The co-chaperone DjlA N-terminal domain-containing protein from Bacteroidales posed a problem of mixed chemistry. At the site in question, aliphatic and aromatic side chains on helices lay among glutamines, acidic residues and loop backbone, so a binder had to cover nonpolar surface without leaving polar groups stranded. All structures and binding effects described here were predicted by computation, and none was measured.

Target sequence: MIQFTTYEKYAIVSVLTQIMNADGIVDPKEEEFMDNFFAEQDIKIADLENCRSMDELISQQIVMQMSVEKLKYVHSLFLSMAEVDGYLHPKEQAIINRLIKMAKMTKGISPYYSL

Starting minibinder, 68 residues: LPNLTLAEVARLRAAVLADFGRRADRIQAEAERTGDGEGERRDFNELQTRTKRKLDFLKEAEARARRQ

Backbone model:
Amino acid sequence: MIQFTTYEKYAIVSVLTQIMNADGIVDPKEEEFMDNFFAEQDIKIADLENCRSMDELISQQIVMQMSVEKLKYVHSLFLSMAEVDGYLHPKEQAIINRLIKMAKMTKGISPYYSL
Amino acid sequence: LPNLTLAEVARLRAAVLADFGRRADRIQAEAERTGDGEGERRDFNELQTRTKRKLDFLKEAEARARRQ
């Protein structure tokens, strides 16, 4: 099991929220996906204010700094949430793709390589 | 207050975020060595607050640059 640090968990939740809110409409299935992730990662109600208050650019920076192993996991996680209703909205896909591309560039990995 | 160009704002924002990343890694590494989770939270929150202040300044500088 991949282990995330506390601040990595906060950043993942913040980025998931940014993706979920990309088109201004929140799908109940996306909220359920988030709740399942909270349970899996043991994220408590007391942690949610830290997730909500984290600056969007800071949360993205934390994700980009993750190891390749962690980045593979979170990339799949972000896509799974974005596709939870069976359709990957262009705005959600754009956020995910841009972030993963930036993470690859930060690590010196070609943007054409799979993680 | 200096009049920054859009290109200068972009470069400074990237530098601010990269510096945040390096300092966050050091805070985490220190907490792993000492087991001090409360200190880690305090140090990270202070770092995040300082970084947010710089990012907000750059948002204002960006808005000014776009008006010119």
């Amino acid at each position: 099991m991949i282990q995330f640090t506390t601040y990595e968990k906060y950043a993942i939740v913040s980025v998931l929220t940014q993706i979920m809110n990309a088109d201004g409409i929140v799908d109940p299935k996306e909220e359920e996906f988030m709740d399942n992730f909270f349970a899996e990662q043991d994220i408590k109600i007391a942690d949610l204010e830290n997730c909500r208050s984290m600056d969007e650019l800071i949360s993205q920076q934390i994700v980009m700094q993750m190891s390749v192993e962690k980045l593979k996991y979170v990339h799949s996680l972000f896509l799974s949430m974005a596709e939870v209703d069976g359709y990957l909205h262009p705005k959600e896909q754009a956020i995910i793709n841009r972030l993963i591309k930036m993470a690859k560039m930060t690590k010196g990995i070609s943007p054409y390589y799979s993680l | 207050l200096p009049n920054l160009t859009l290109a200068e704002v972009a470069r400074l924002r990237a530098a601010v975020l990269a510096d945040f990343g390096r300092r966050a890694d050091r805070i985490q590494a220190e907490a792993e060595r000492t087991g001090d989770g409360e200190g880690e939270r305090r140090d990270f929150n202070e770092l995040q607050t300082r970084t947010k202040r710089k990012l907000d300044f750059l948002k204002e500088a960006e808005a000014r640059a776009r008006r010119q």

The binder met the target with two helices. Each mutant carried one replacement and was compared with the working design, the best sequence up to that point.

Arginine in place of Lys59, on the binder's second helix, was predicted to boost binding greatly. The lysine had no steady partner, whereas the arginine formed a salt bridge with Asp55 in a target loop. Its longer reach and broad guanidinium group probably made that carboxylate easier to engage. This mutant became the working design.

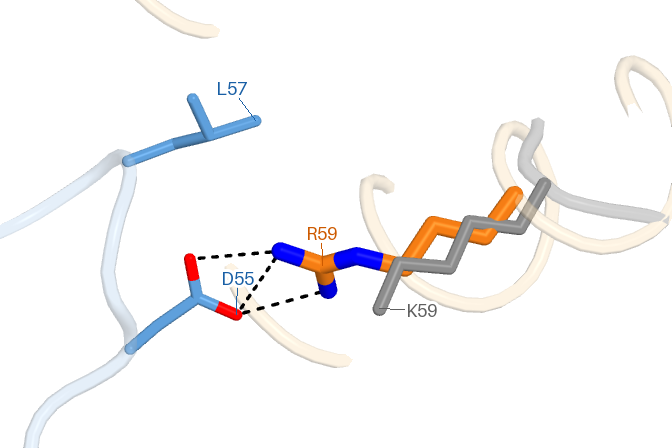
Arginine in place of Lys59 near target Asp55 and Leu57, with the old side chain gray, the new one orange and target residues blue. Only one of the repeated predictions is pictured each time, with dashes for its possible hydrogen bonds; the description keeps to bonds found in a majority of the models.

Lysine in place of Arg41, also on the second helix, left predicted binding about the same. The backbone of Arg41 had hydrogen-bonded to target Tyr7, while the lysine only grazed that residue. The positive charge was conserved, and the bond apparently counted for little. Arg41 stayed.

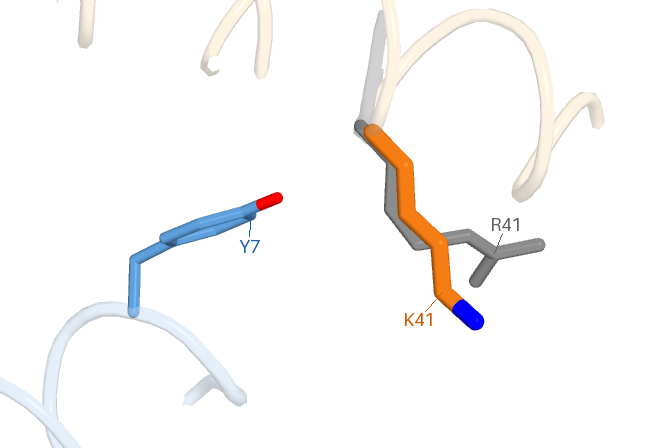
Lysine in place of Arg41, beside target Tyr7.

With methionine in place of Leu17, on the first helix, predicted binding was much weaker. Leucine had rested against target Leu57 and Gln61; methionine lay against Gln61 and Gln65 in a shifted pose. The binder gained contacts around target Tyr7, but its Arg13 left target Leu57 and its Gly21 lost a backbone hydrogen bond to target Gln65. The branched leucine, which was retained, may have held the helix in register better than a flexible chain could.

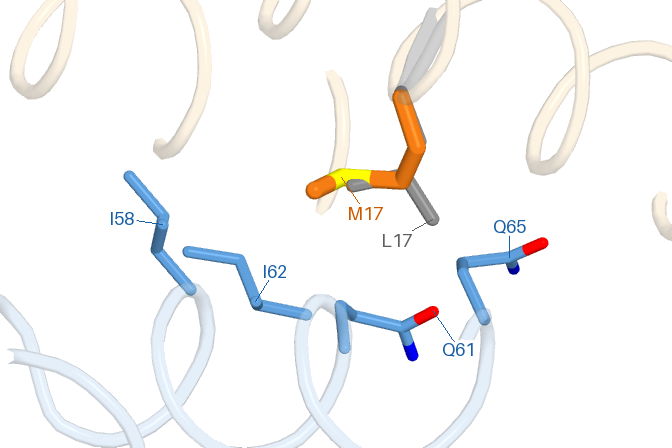
Methionine in place of Leu17, with target Ile58, Gln61, Ile62 and Gln65.

Tyrosine in place of Phe44, on the second helix, was predicted to diminish binding sharply. Phenylalanine had nestled among target Tyr7, Met54 and Ile62. Tyrosine instead lay against target Asn50 and hydrogen-bonded to its backbone, while the binder shifted and its Arg13 and Leu17 came off target Leu57. The largely nonpolar niche probably had no place for a hydroxyl, and the new hydrogen bonds did not compensate. Phe44 was kept.

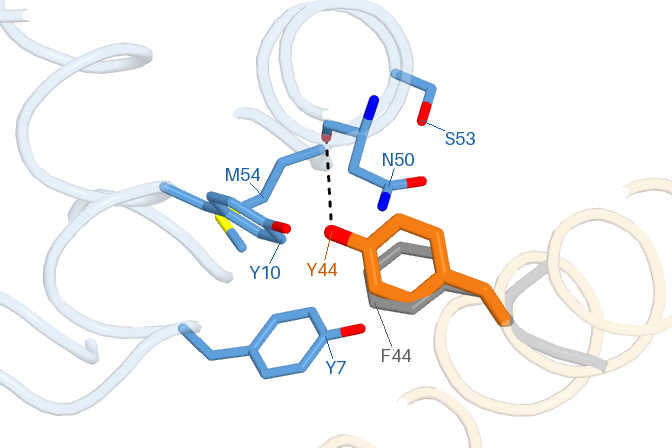
Tyrosine in place of Phe44, with target Tyr7, Tyr10, Asn50, Ser53 and Met54.

Glycine in place of Phe20, on the first helix, made predicted binding far weaker. The ring had covered target Ile58, Gln61 and Ile62, whereas glycine merely brushed Tyr7 from a displaced pose. Removing the side chain presumably cost buried nonpolar surface, and glycine may also have loosened the helix. The mutant was set aside.

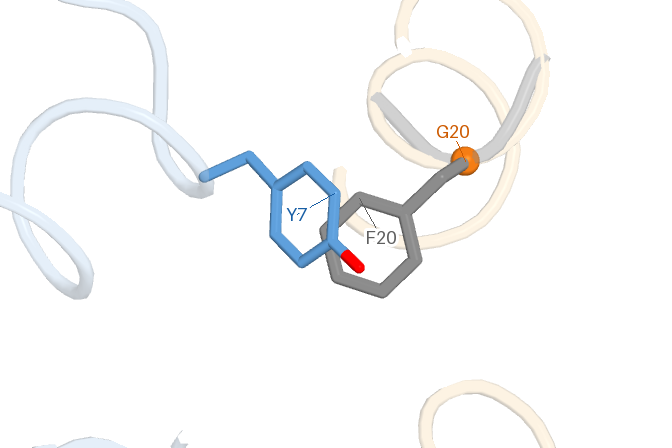
Glycine in place of Phe20, with target Tyr7.

For methionine in place of Leu55, on the second helix, predicted binding was much weaker. The binder's leucine had sat against target Leu57 and Ile58, but the mutant could not be placed reliably, so its contacts offered no explanation. A branched side chain may simply have fitted that aliphatic pair better, and leucine remained.

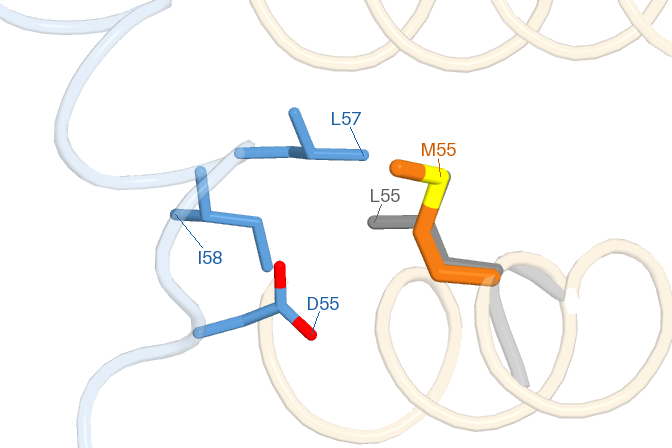
Methionine in place of binder Leu55, with target Asp55, Leu57 and Ile58.

Serine in place of Gly21, on the first helix, was predicted to diminish binding severely. Glycine had come close enough to hydrogen-bond to target Gln65 through its backbone, while the serine mutant had no dependable pose. A hydroxyl might have been hard to accommodate at such close quarters, though no contacts were available to confirm it. The working design kept glycine.

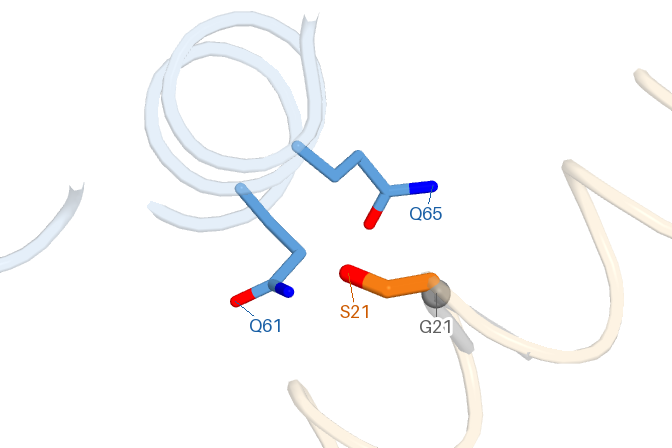
Serine in place of Gly21, with target Gln61 and Gln65.

Histidine in place of Ala24, a turn farther along, gave far weaker predicted binding. Alanine had made no lasting contact. Histidine reached target Tyr7 and Tyr10, but the binder moved, its Arg13 and Leu17 losing target Leu57 and its Phe20 losing target Gln61. The polar imidazole may have been poorly suited to burial in the original arrangement. It was not carried forward.

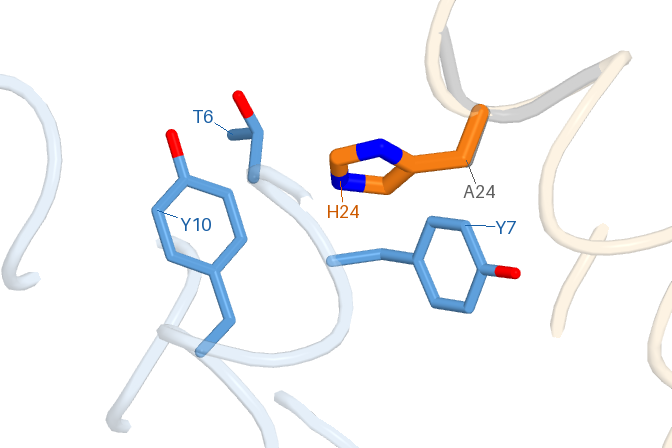
Histidine in place of Ala24, with target Thr6, Tyr7 and Tyr10.

With tyrosine in place of Glu40, on the second helix, predicted binding was much weaker. Glutamate had only skimmed target Tyr7, and the mutant yielded no trustworthy arrangement on the target. So slight a contact did not explain so large a loss. Glu40 was retained.

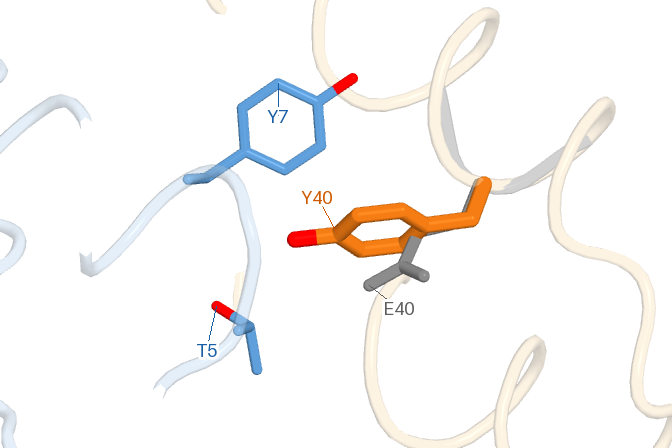
Tyrosine in place of Glu40, with target Thr5 and Tyr7.

Methionine in place of Gln28, on the first helix, was predicted to diminish binding greatly. Glutamine had leaned on target Thr5. Methionine appeared in a different pose altogether, against target Arg98, Lys101, Met102 and Met105. A long nonpolar side chain at the rim of the interface may have favored a competing surface. The working design was unchanged.

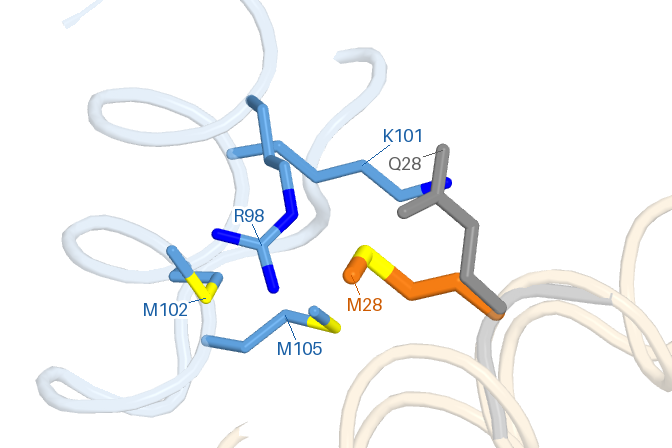
Methionine in place of Gln28, with target Arg98, Lys101, Met102 and Met105.

Histidine in place of Gln48, on the second helix, made predicted binding stronger. Glutamine had rested on target Ile58. Histidine kept that contact, added target Met54 and hydrogen-bonded to the backbone of target Asp55. A flat ring with polar nitrogens seemed to suit this spot, where nonpolar side chains adjoined accessible loop backbone. His48 joined Arg59 in the working design.

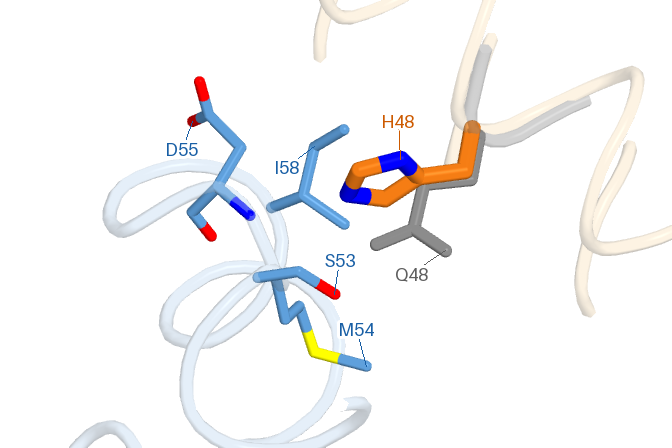
Histidine in place of Gln48, with target Ser53, Met54, Asp55 and Ile58.

Lysine in place of Arg41, tried on this new background, made no appreciable difference to predicted binding. Here both residues had only glancing contact with target Tyr7, so there was probably little to gain or lose. Arginine again stayed.

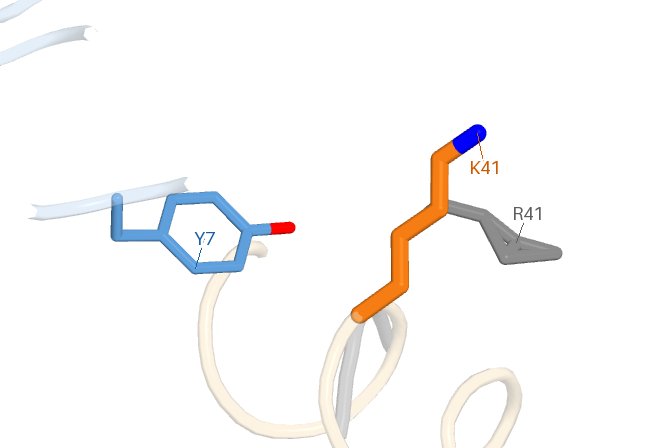
Lysine in place of Arg41, shown with target Tyr7.

Phenylalanine in place of Ala24 was predicted to boost binding. Alanine had scarcely reached target Gln65, but the phenyl ring settled against target Tyr7 and Ile62, and binder Gln28 gained a hydrogen bond to target Thr5. The contrast with histidine suggested that this space suited a nonpolar ring, although the two were tried on backgrounds that differed at position 48. Phe24 entered the working design.

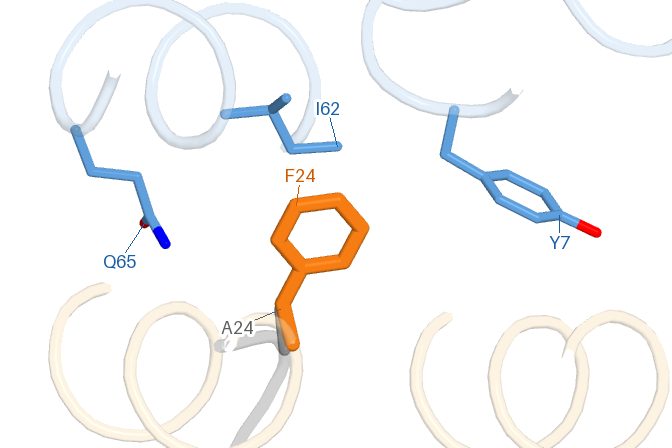
Phenylalanine in place of Ala24, with target Tyr7, Ile62 and Gln65.

With alanine in place of Gly21, predicted binding was essentially unchanged. The backbone hydrogen bond to target Gln65 survived, and the new methyl group touched target Gln61. There was evidently room for a very small side chain, so serine's earlier loss may have come from its hydroxyl or from the different background. Glycine was kept.

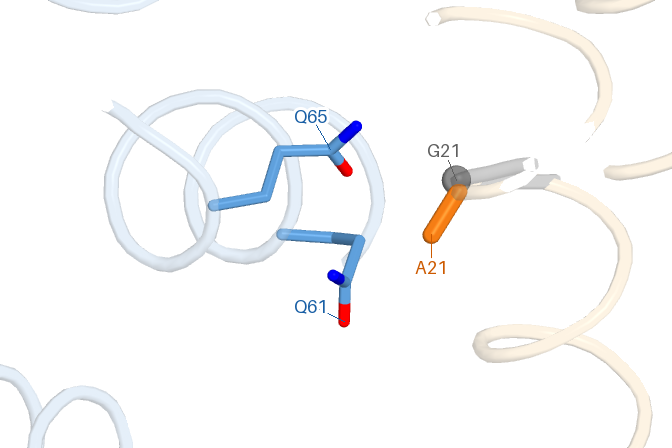
Alanine in place of Gly21, with target Gln61 and Gln65.

Glutamate in place of Arg59 left predicted binding about level. The arginine's salt bridge to target Asp55 disappeared and glutamate found no regular partner, but binder Lys52 formed its own salt bridge to that aspartate. This handover, perhaps helped by the support of His48 and Phe24, could explain why a charge reversal was tolerated where arginine had earlier brought so much. Arg59 remained in the working design.

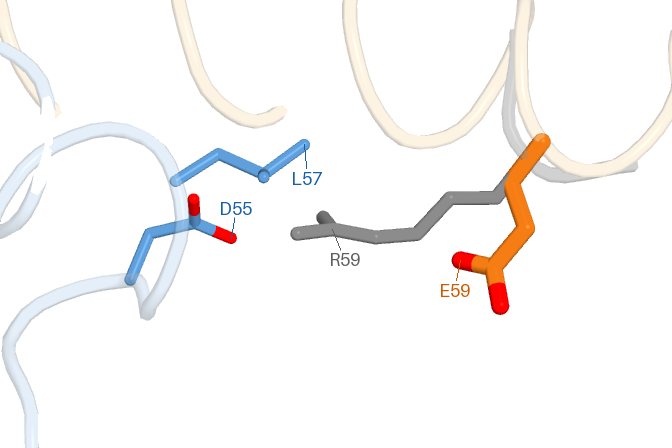
Glutamate in place of Arg59, with target Asp55 and Leu57.

Arginine in place of Thr51, on the second helix, was predicted to diminish binding steeply. Threonine had fitted against target Ile58, and no reliable pose emerged for the mutant. A long, charged side chain was plausibly too bulky and too costly to bury beside that isoleucine. The replacement was dropped.

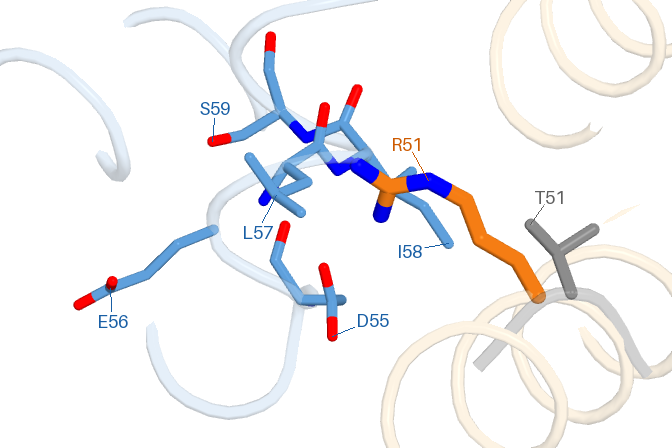
Arginine in place of Thr51, with target Asp55, Glu56, Leu57, Ile58 and Ser59.

Alanine in place of Gln28 had little effect on predicted binding. Glutamine had both touched and hydrogen-bonded to target Thr5, while alanine made no persistent contact. Those rim interactions seemed dispensable, which suggested that methionine's earlier penalty came from what it added. Gln28 was left as it was.

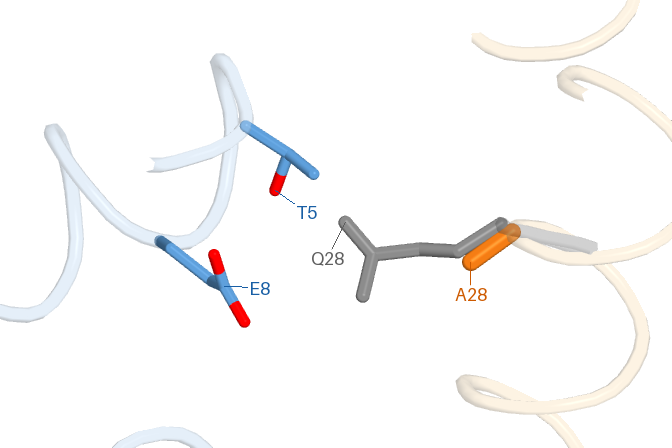
Alanine in place of Gln28, with target Thr5 and Glu8.

With tyrosine in place of Phe20, predicted binding was far weaker. The ring still met target Ile58 and Ile62 but exchanged Gln61 for Tyr7 as the pose shifted. Binder Arg13 and Leu17 lost target Leu57, and binder Gly21 lost its bond to target Gln65. As at position 44, an added hydroxyl appeared to disturb a close nonpolar fit, and phenylalanine stayed.

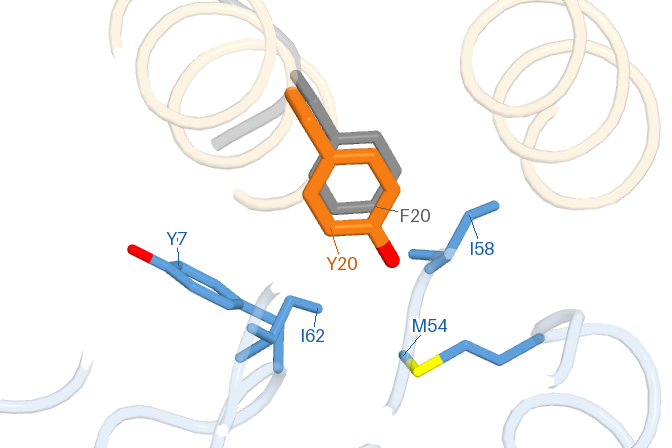
Tyrosine in place of Phe20, with target Tyr7, Met54, Ile58 and Ile62.

The best design overall carried arginine in place of Lys59, histidine in place of Gln48 and phenylalanine in place of Ala24. Its predicted binding was far stronger than that of the start, and its interface was modelled with confidence.

Final sequence: LPNLTLAEVARLRAAVLADFGRRFDRIQAEAERTGDGEGERRDFNELHTRTKRKLDFLREAEARARRQ

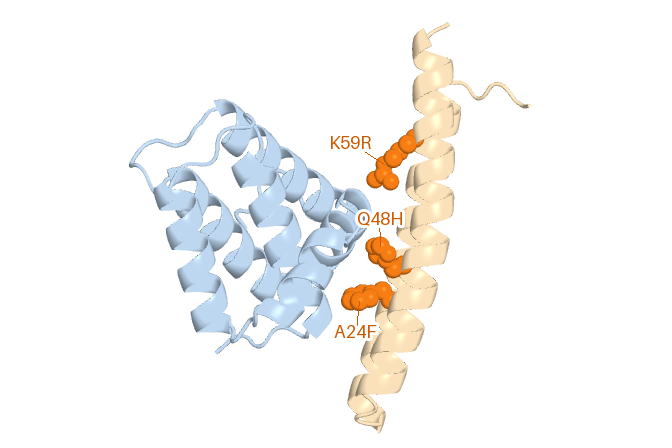
The whole final complex, with the target pale blue, the binder pale orange and the side chains that differ from the start as orange spheres.

Taken together, the predictions favored a closely fitted nonpolar core. Phenylalanines at binder positions 20, 24 and 44 covered target Tyr7, Met54, Ile58 and Ile62, leucines at 17 and 55 met target Leu57, and a compact threonine at 51 lay against target Ile58. Around that core they favored glycine or alanine at 21, histidine at 48 to reach the target's loop backbone, and a positive partner for target Asp55, supplied by Arg59 or, in one mutant, Lys52. Binder position 41 accepted lysine, and position 28 accepted alanine.

The predictions disfavored added hydroxyls at binder positions 20, 21 and 44, loss of the ring at 20, methionine at 17, 28 or 55, histidine at 24, tyrosine at 40 and arginine at 51. New contacts could strengthen predicted binding when they extended the existing pose, but they did not make up for a shift that drew the binder's first helix away from target Leu57.